# Designing a minibinder for a DUF6593 domain-containing protein

The target is a DUF6593 domain-containing protein from Herpotrichiellaceae.

Target sequence: MKSLFKRHQEKEVSGSDLVHDEDETWNGTETEQSFQSDITGQTPESRIVHVQYQDYWNQHTTIRLLDTDQTTVMYTVEARYRKPQMTIRSNASNAEVATVDFHVLTTRIDMRLHGQPLSLDSSGLLKTHYSYASQELHGEKMTWRPRKKIDDLNMVLLDGQGLAMARYKPNYKGLKRGGTLELLSPCWRSDAVLEEVIVMFLAVMHYKECLRMNAAIASGTA

Starting binder: SPGSRIFQMLIINAARAIKPWILANVSKEDQKEALDKLEKAADDMLDALNDFFDFLDEIERRRRRR

A model of the two together, with the target as the first chain:
């Protein structure tokens, strides 16, 4: 550990991470290191899409993924507490593209995307990292990890080289629960890659929302 | 109904609270079967509650149509 500047301050590096910079990649800590600017300075374009829960507190809720204009629906999720806990439809194809199963006693997320099975496995401190083998990127390990230790919904997608592909920022202040998903240029090299990233994102995001709600009810602060 | 969501989450939380007891007190040979049965029981309770609340939603929809 080391040269990479972590902390001098206990925080750390980006480019080649090899190292496990588990909690500080995108929260500005590595920003004082030169490599954080590599991502910002070199990313030519990104696309911002918006997550919006409808009736967040109901047992059957709808999640919409909205395009940059915040009105065009790209994907619709029907969510519930029995399997499959999520059914994801593409508005462009007007078809169901995925189903997602959560498990009561484990953190593994199982799903089908266009009939093909995929799974996300949790890892890291407190089981906050979720990884999968991308079918569209030929088995490359993709990882959703928190950008901050405290808010694990604030997360980034890293490719097999540790480079950012997408970022999610939850919005806790609006009338509807949701957030913004920034899709960096590697995501839109094809429609299939983009769809896979979106579907895997929706599964992890909703699972983490369910965990937060369960924790709030268990503590009596719901 | 928001109450339905809370009740279903309480079922999930109860099952998760039982799991550590199984890991500590049930033989390792029997742990898989015990955990599988616990998860099945939780899934069945969630299914039953979803069916019941779906029925109540249907009743409310009928009343609004009158």

Every structure here is computed, and every change in binding reflects how a prediction model rates the interface, with nothing measured.

## The target's Y81 and R82 loop

What do the substitutions S27P and N50E do to the starting binder?

Result: Predicted binding improves, and this candidate becomes the baseline. In the binder's second helix, N50 only rests against the target's R82. E50 forms a salt bridge with that arginine, hydrogen bonds to the backbone of Y81 and R82, and packs against H60 and R80 through R82. Loop position 27 makes no steady contact, so the glutamate is the likelier cause, though it is not tested alone.

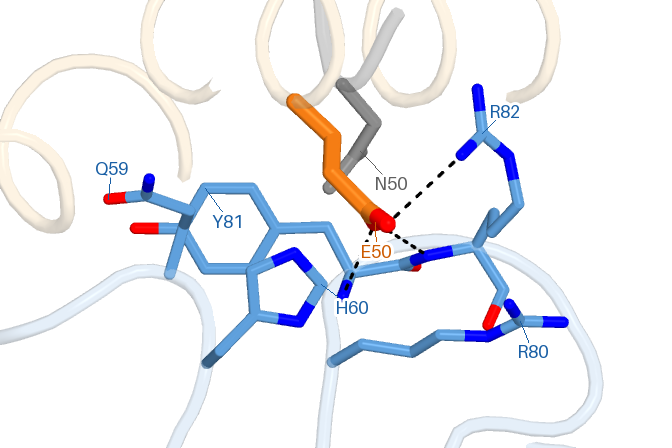
N50E beside the target's H60, R80, Y81 and R82, with the old side chain gray, the new one orange and target residues blue. Each close-up shows one of several predicted models, with close polar atoms joined by dashes; some don't hold up in repeat predictions, and the text doesn't count them.

How does the baseline respond to A15R with E50P?

Result: The candidate ranks far worse, and the baseline stands. No reliable pose emerges, so new contacts cannot be read. Proline removes the charge that pairs with the target's R82 and tends to break helices, while arginine adds bulk where A15 grazes the target's V104 and L105. Either could be responsible.

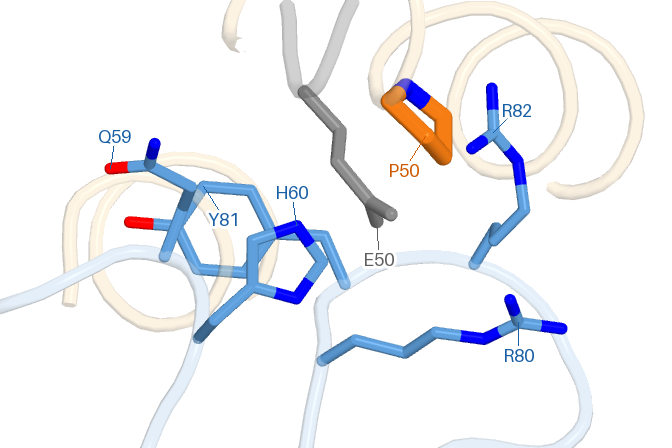
E50P laid onto the earlier design's pose, near the target's H60, Y81 and R82.

What if the second helix takes D47F and F53V?

Result: Predicted binding is reduced, so neither is kept. F47 still lies against the target's R82 but lacks the salt bridge and hydrogen bond of D47. The smaller V53 leaves the target's Q59 for H60 and Y81, and the whole pose shifts. Both the lost charge and the lost ring may matter.

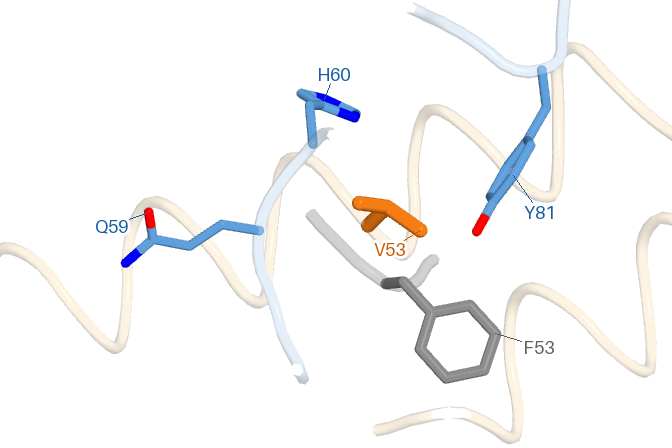
F53V with the target's Q59, H60 and Y81.

## The surface from W57 to I217

What happens with Q8M and M9Q, neighbours in the first helix?

Result: This candidate ranks better and is the new baseline. M8 keeps the contact with the target's Y81 and adds Q59. M9 packs on the target's N214, whereas Q9 hydrogen bonds to Y81 and lies against Y81, M213 and I217. Glutamine plausibly suits a site that mixes greasy surface with a tyrosine hydroxyl. The binder's G3 and S4 also gain backbone hydrogen bonds to the target's W57.

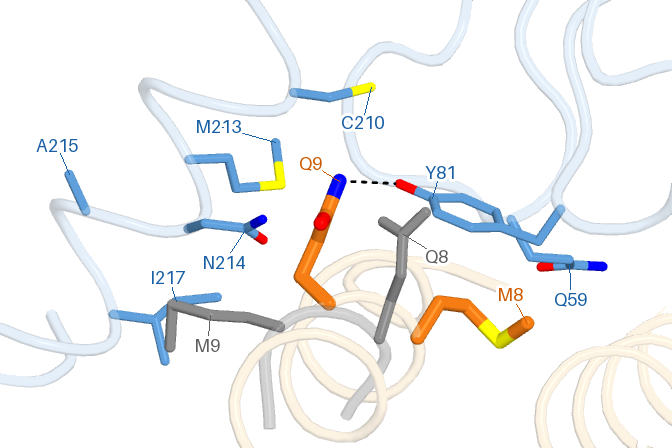
M9Q and Q8M among the target's Q59, Y81, M213, N214 and I217.

How do I6D and F53L fare together?

Result: Predicted binding falls sharply, and both are dropped. The binder's I6 packs against the target's W57 and I217, but D6 hardly reaches I217, and the backbone bonds from G3 and S4 to W57 disappear. L53 preserves the contact with the target's Q59. A short, charged side chain on a hydrophobic patch is the more probable problem.

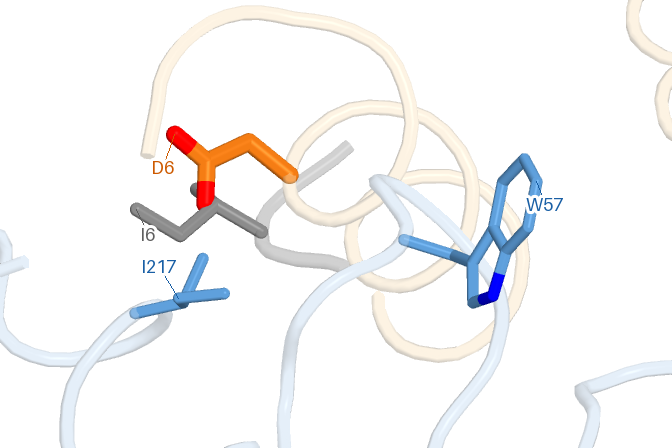
I6D next to the target's W57 and I217.

What comes of M45I and D47E in the second helix?

Result: Predicted binding is improved, and the pair joins the baseline. E47 retains the salt bridge and hydrogen bond to the target's R82 and now also packs against it, presumably thanks to its extra length. Position 45 has no steady contact either way, though an effect within the binder remains possible.

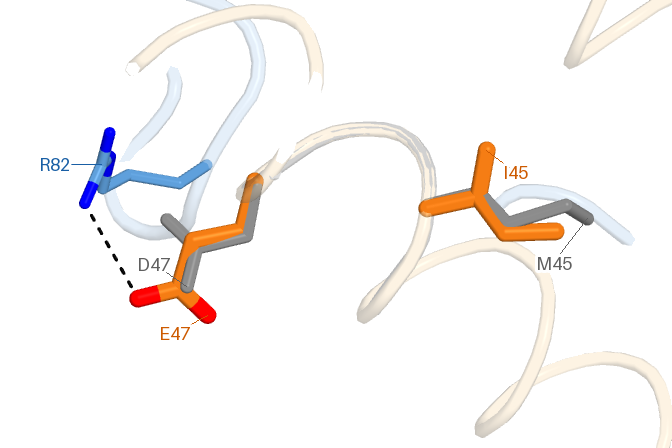
D47E and M45I with the target's R82, the old binder laid onto the new pose.

What is the effect of R16M with D54Q?

Result: It ranks far worse, leaving the baseline in place. The binder's R16 hydrogen bonds to the backbone of the target's V104, which a methionine side chain cannot do. D54 bonds to the target's Q59 and H60, while Q54 only brushes R82. Polar anchors vanish from both helices at once, so their shares of the loss are unknown.

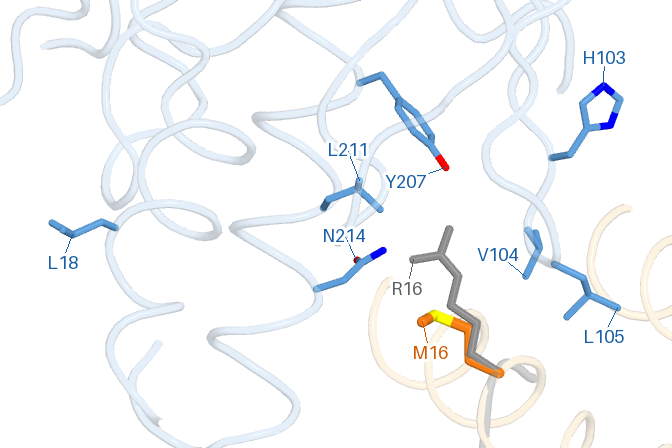
R16M near the target's H103, V104 and L105.

## The binder's N terminus and the target's W57 loop

Where do R5H and L46F leave the design?

Result: Predicted binding is reduced, and the candidate is set aside. The binder's R5 hydrogen bonds to the target's Y81 and the backbone of Y56 and W57, and packs against W57, N58, Y81 and M213. The shorter H5 holds only W57 and M213. F46 gains packing on the target's Y81 and V104, which apparently does not make up for the arginine's reach.

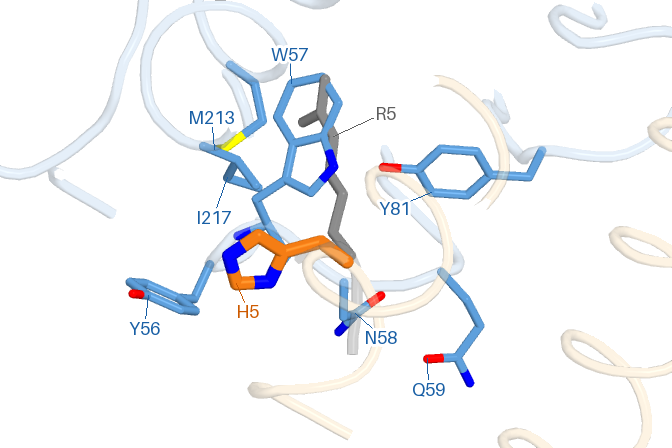
R5H amid the target's Y56, W57, N58, Y81 and M213.

What follows from S1M and E29A?

Result: Predicted binding is essentially unchanged, and the baseline is retained. The binder's S1 makes a backbone hydrogen bond to the target's Q59, while M1 merely skims that loop. Position 29 has no steady contact before or after. Neither original side chain seems to contribute much.

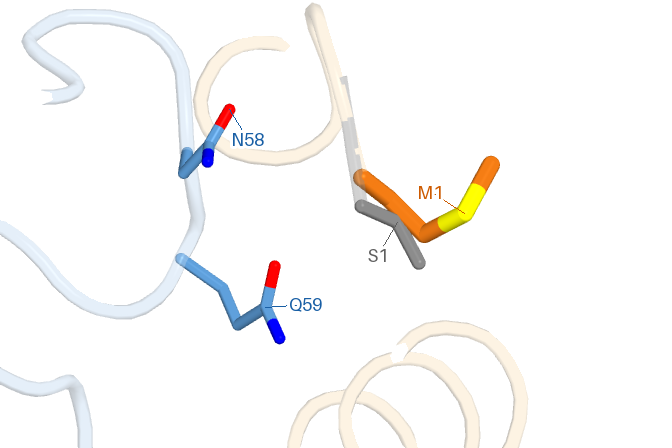
S1M beside the target's N58 and Q59.

## The target's V104 loop and N214 helix

How does the binder take L10E with E39D?

Result: The candidate ranks worse and is not adopted. E10 still touches the target's I217, but puts a charge where leucine offers a hydrophobic match. D39 stays against the target's L105 and adds a hydrogen bond to the V104 backbone. Contacts with the target's W57 and Q59 also thin out. Position 10 is the likelier liability, though the pairing leaves this open.

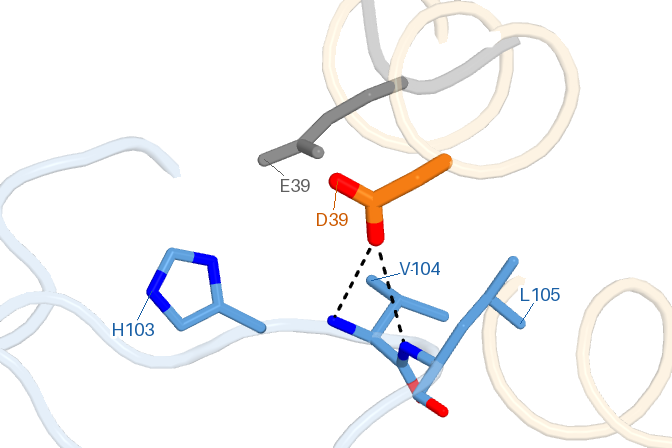
E39D by the target's H103, V104 and L105.

What about S1M combined with N13L?

Result: It ranks about the same, so the baseline stays. This time M1 keeps the backbone bond to the target's Q59. The binder's N13 hydrogen bonds to the backbone of the target's N214, whereas L13 packs against I217 and A218. Hydrophobic contact may roughly repay the lost bond.

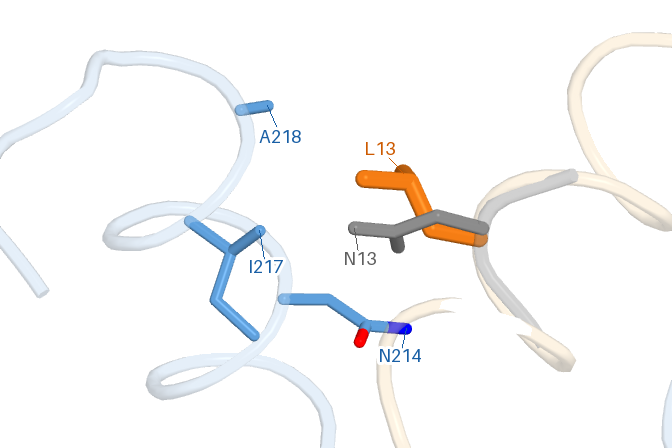
N13L against the target's N214, I217 and A218.

What do A15R and D43Q bring?

Result: Predicted binding drops steeply, and neither carries forward. Like alanine, R15 scarcely touches the target's V104 and L105, and the binder's K19 loses its packing on L105. Q43 trades a salt bridge with the target's K83 for a hydrogen bond to the Y81 backbone. Both candidates containing A15R rank far worse, which casts suspicion on it, but each also removes a salt bridge.

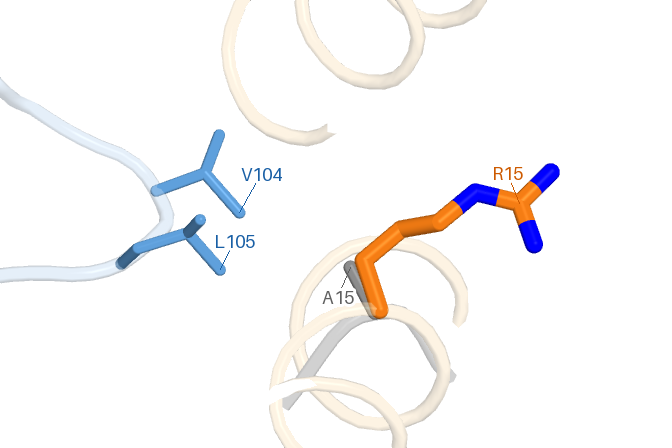
A15R near the target's V104 and L105.

## Around the target's Y81 and N214

How does L38I with E50H compare with the baseline?

Result: It ranks worse and is discarded. I38 packs on the target's L105 as leucine does. H50 contacts the target's Q59, H60 and R80 through R82, but lacks the salt bridge to R82, and the binder's N terminus loses backbone bonds to W57 and Q59. Charge pairing seems to count for more here than breadth of contact.

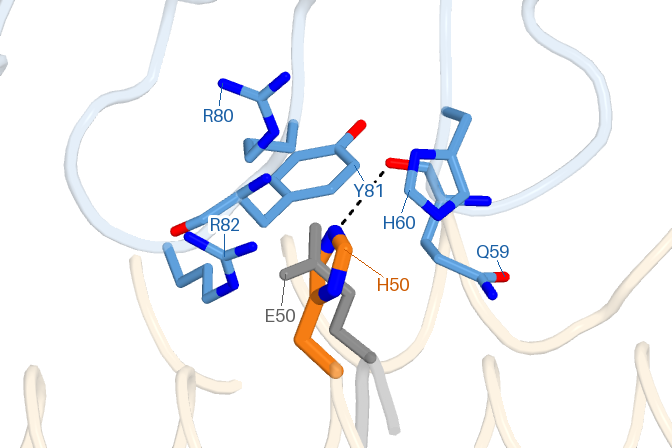
E50H among the target's Q59, H60, R80, Y81 and R82.

What happens when N13D accompanies L46I?

Result: Predicted binding is reduced, and the baseline holds. D13 hydrogen bonds to the target's N214, but gives up the backbone bond and packing that asparagine provides. I46 gains packing on the target's Y81, while the binder's G3, S4 and R5 lose bonds to W57 and Y56. Since leucine is tolerated at position 13, a charge may be less welcome there, though L46I could also be responsible.

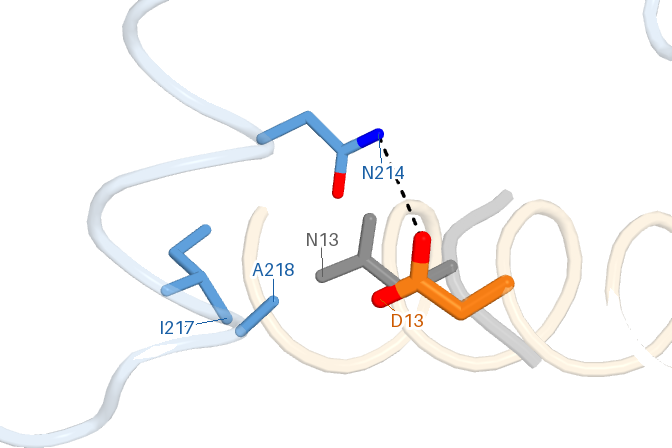
N13D with the target's N214, I217 and A218.

What do Q9V and E39R change?

Result: This candidate ranks worse, so both are left behind. In the baseline, Q9 hydrogen bonds to the target's Y81, N214 and the C210 backbone. V9 keeps the packing on M213, N214 and I217 but makes none of those bonds. R39 touches the target's L105 as glutamate does, although the reversed charge may have a cost of its own.

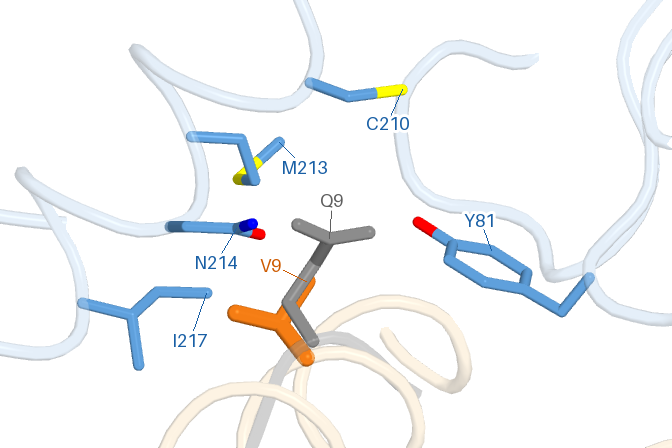
Q9V among the target's Y81, C210, M213, N214 and I217.

How does the design fare with Q9F and E39I?

Result: Predicted binding is greatly reduced, and the baseline remains. F9 packs against the target's Y81, C210, M213, N214 and I217 without any hydrogen bond, and the binder's N terminus rearranges along W57 and Q59. I39 still contacts the target's L105. The ring may be too bulky as well as too nonpolar for the site.

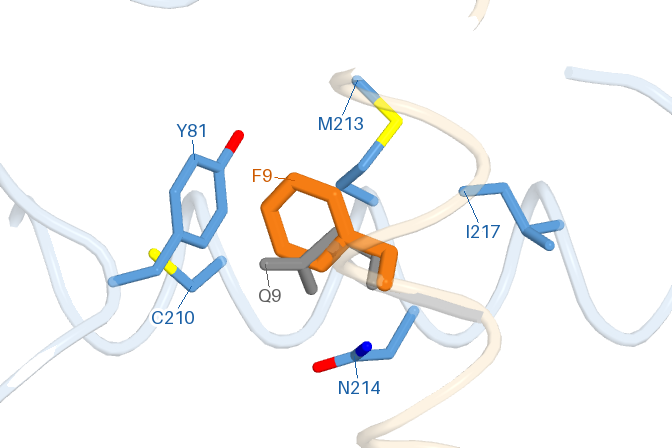
Q9F among the target's Y81, C210, M213, N214 and I217.

## What the target wants from a binder

The best design is the sixth candidate, carrying Q8M, M9Q, S27P, M45I, D47E and N50E. It ranks far better than the start, and its interface is predicted with confidence.

Final binder: SPGSRIFMQLIINAARAIKPWILANVPKEDQKEALDKLEKAADDILEALEDFFDFLDEIERRRRRR

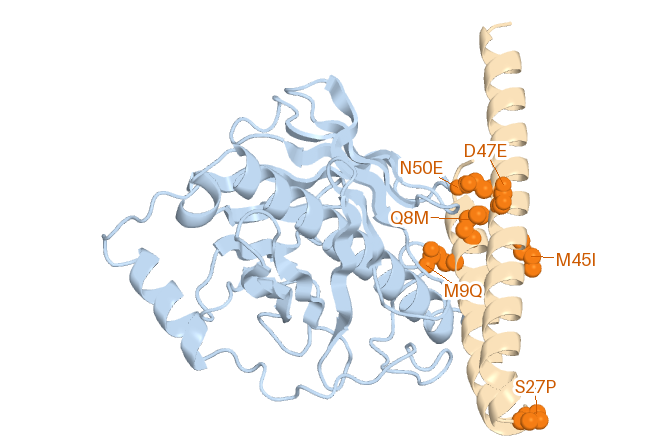
The whole final complex, with the target pale blue, the binder pale orange and side chains that differ from the start as orange spheres.

Because substitutions come in pairs, these preferences are inferences. On the second helix, the predictions favor acidic side chains: E47, E50 and D51 around the target's R82, D43 against K83, and D54 bonding to Q59 and H60.

On the first helix, they favor glutamine at position 9, which both packs and hydrogen bonds between the target's Y81 and N214. Hydrophobic I6 and L10 cover the target's I217, and M8 lies against Q59 and Y81. The long R5 spans the target's W57 loop and Y81, while R16 reaches the V104 backbone. Binder position 1 tolerates methionine, and position 13 accepts asparagine or leucine.

The predictions argue against removing the acids that face the target's R82 and K83, placing acids at binder positions 6 or 10, or making position 9 purely hydrophobic. Arginine at position 15 and proline within the second helix also look best avoided.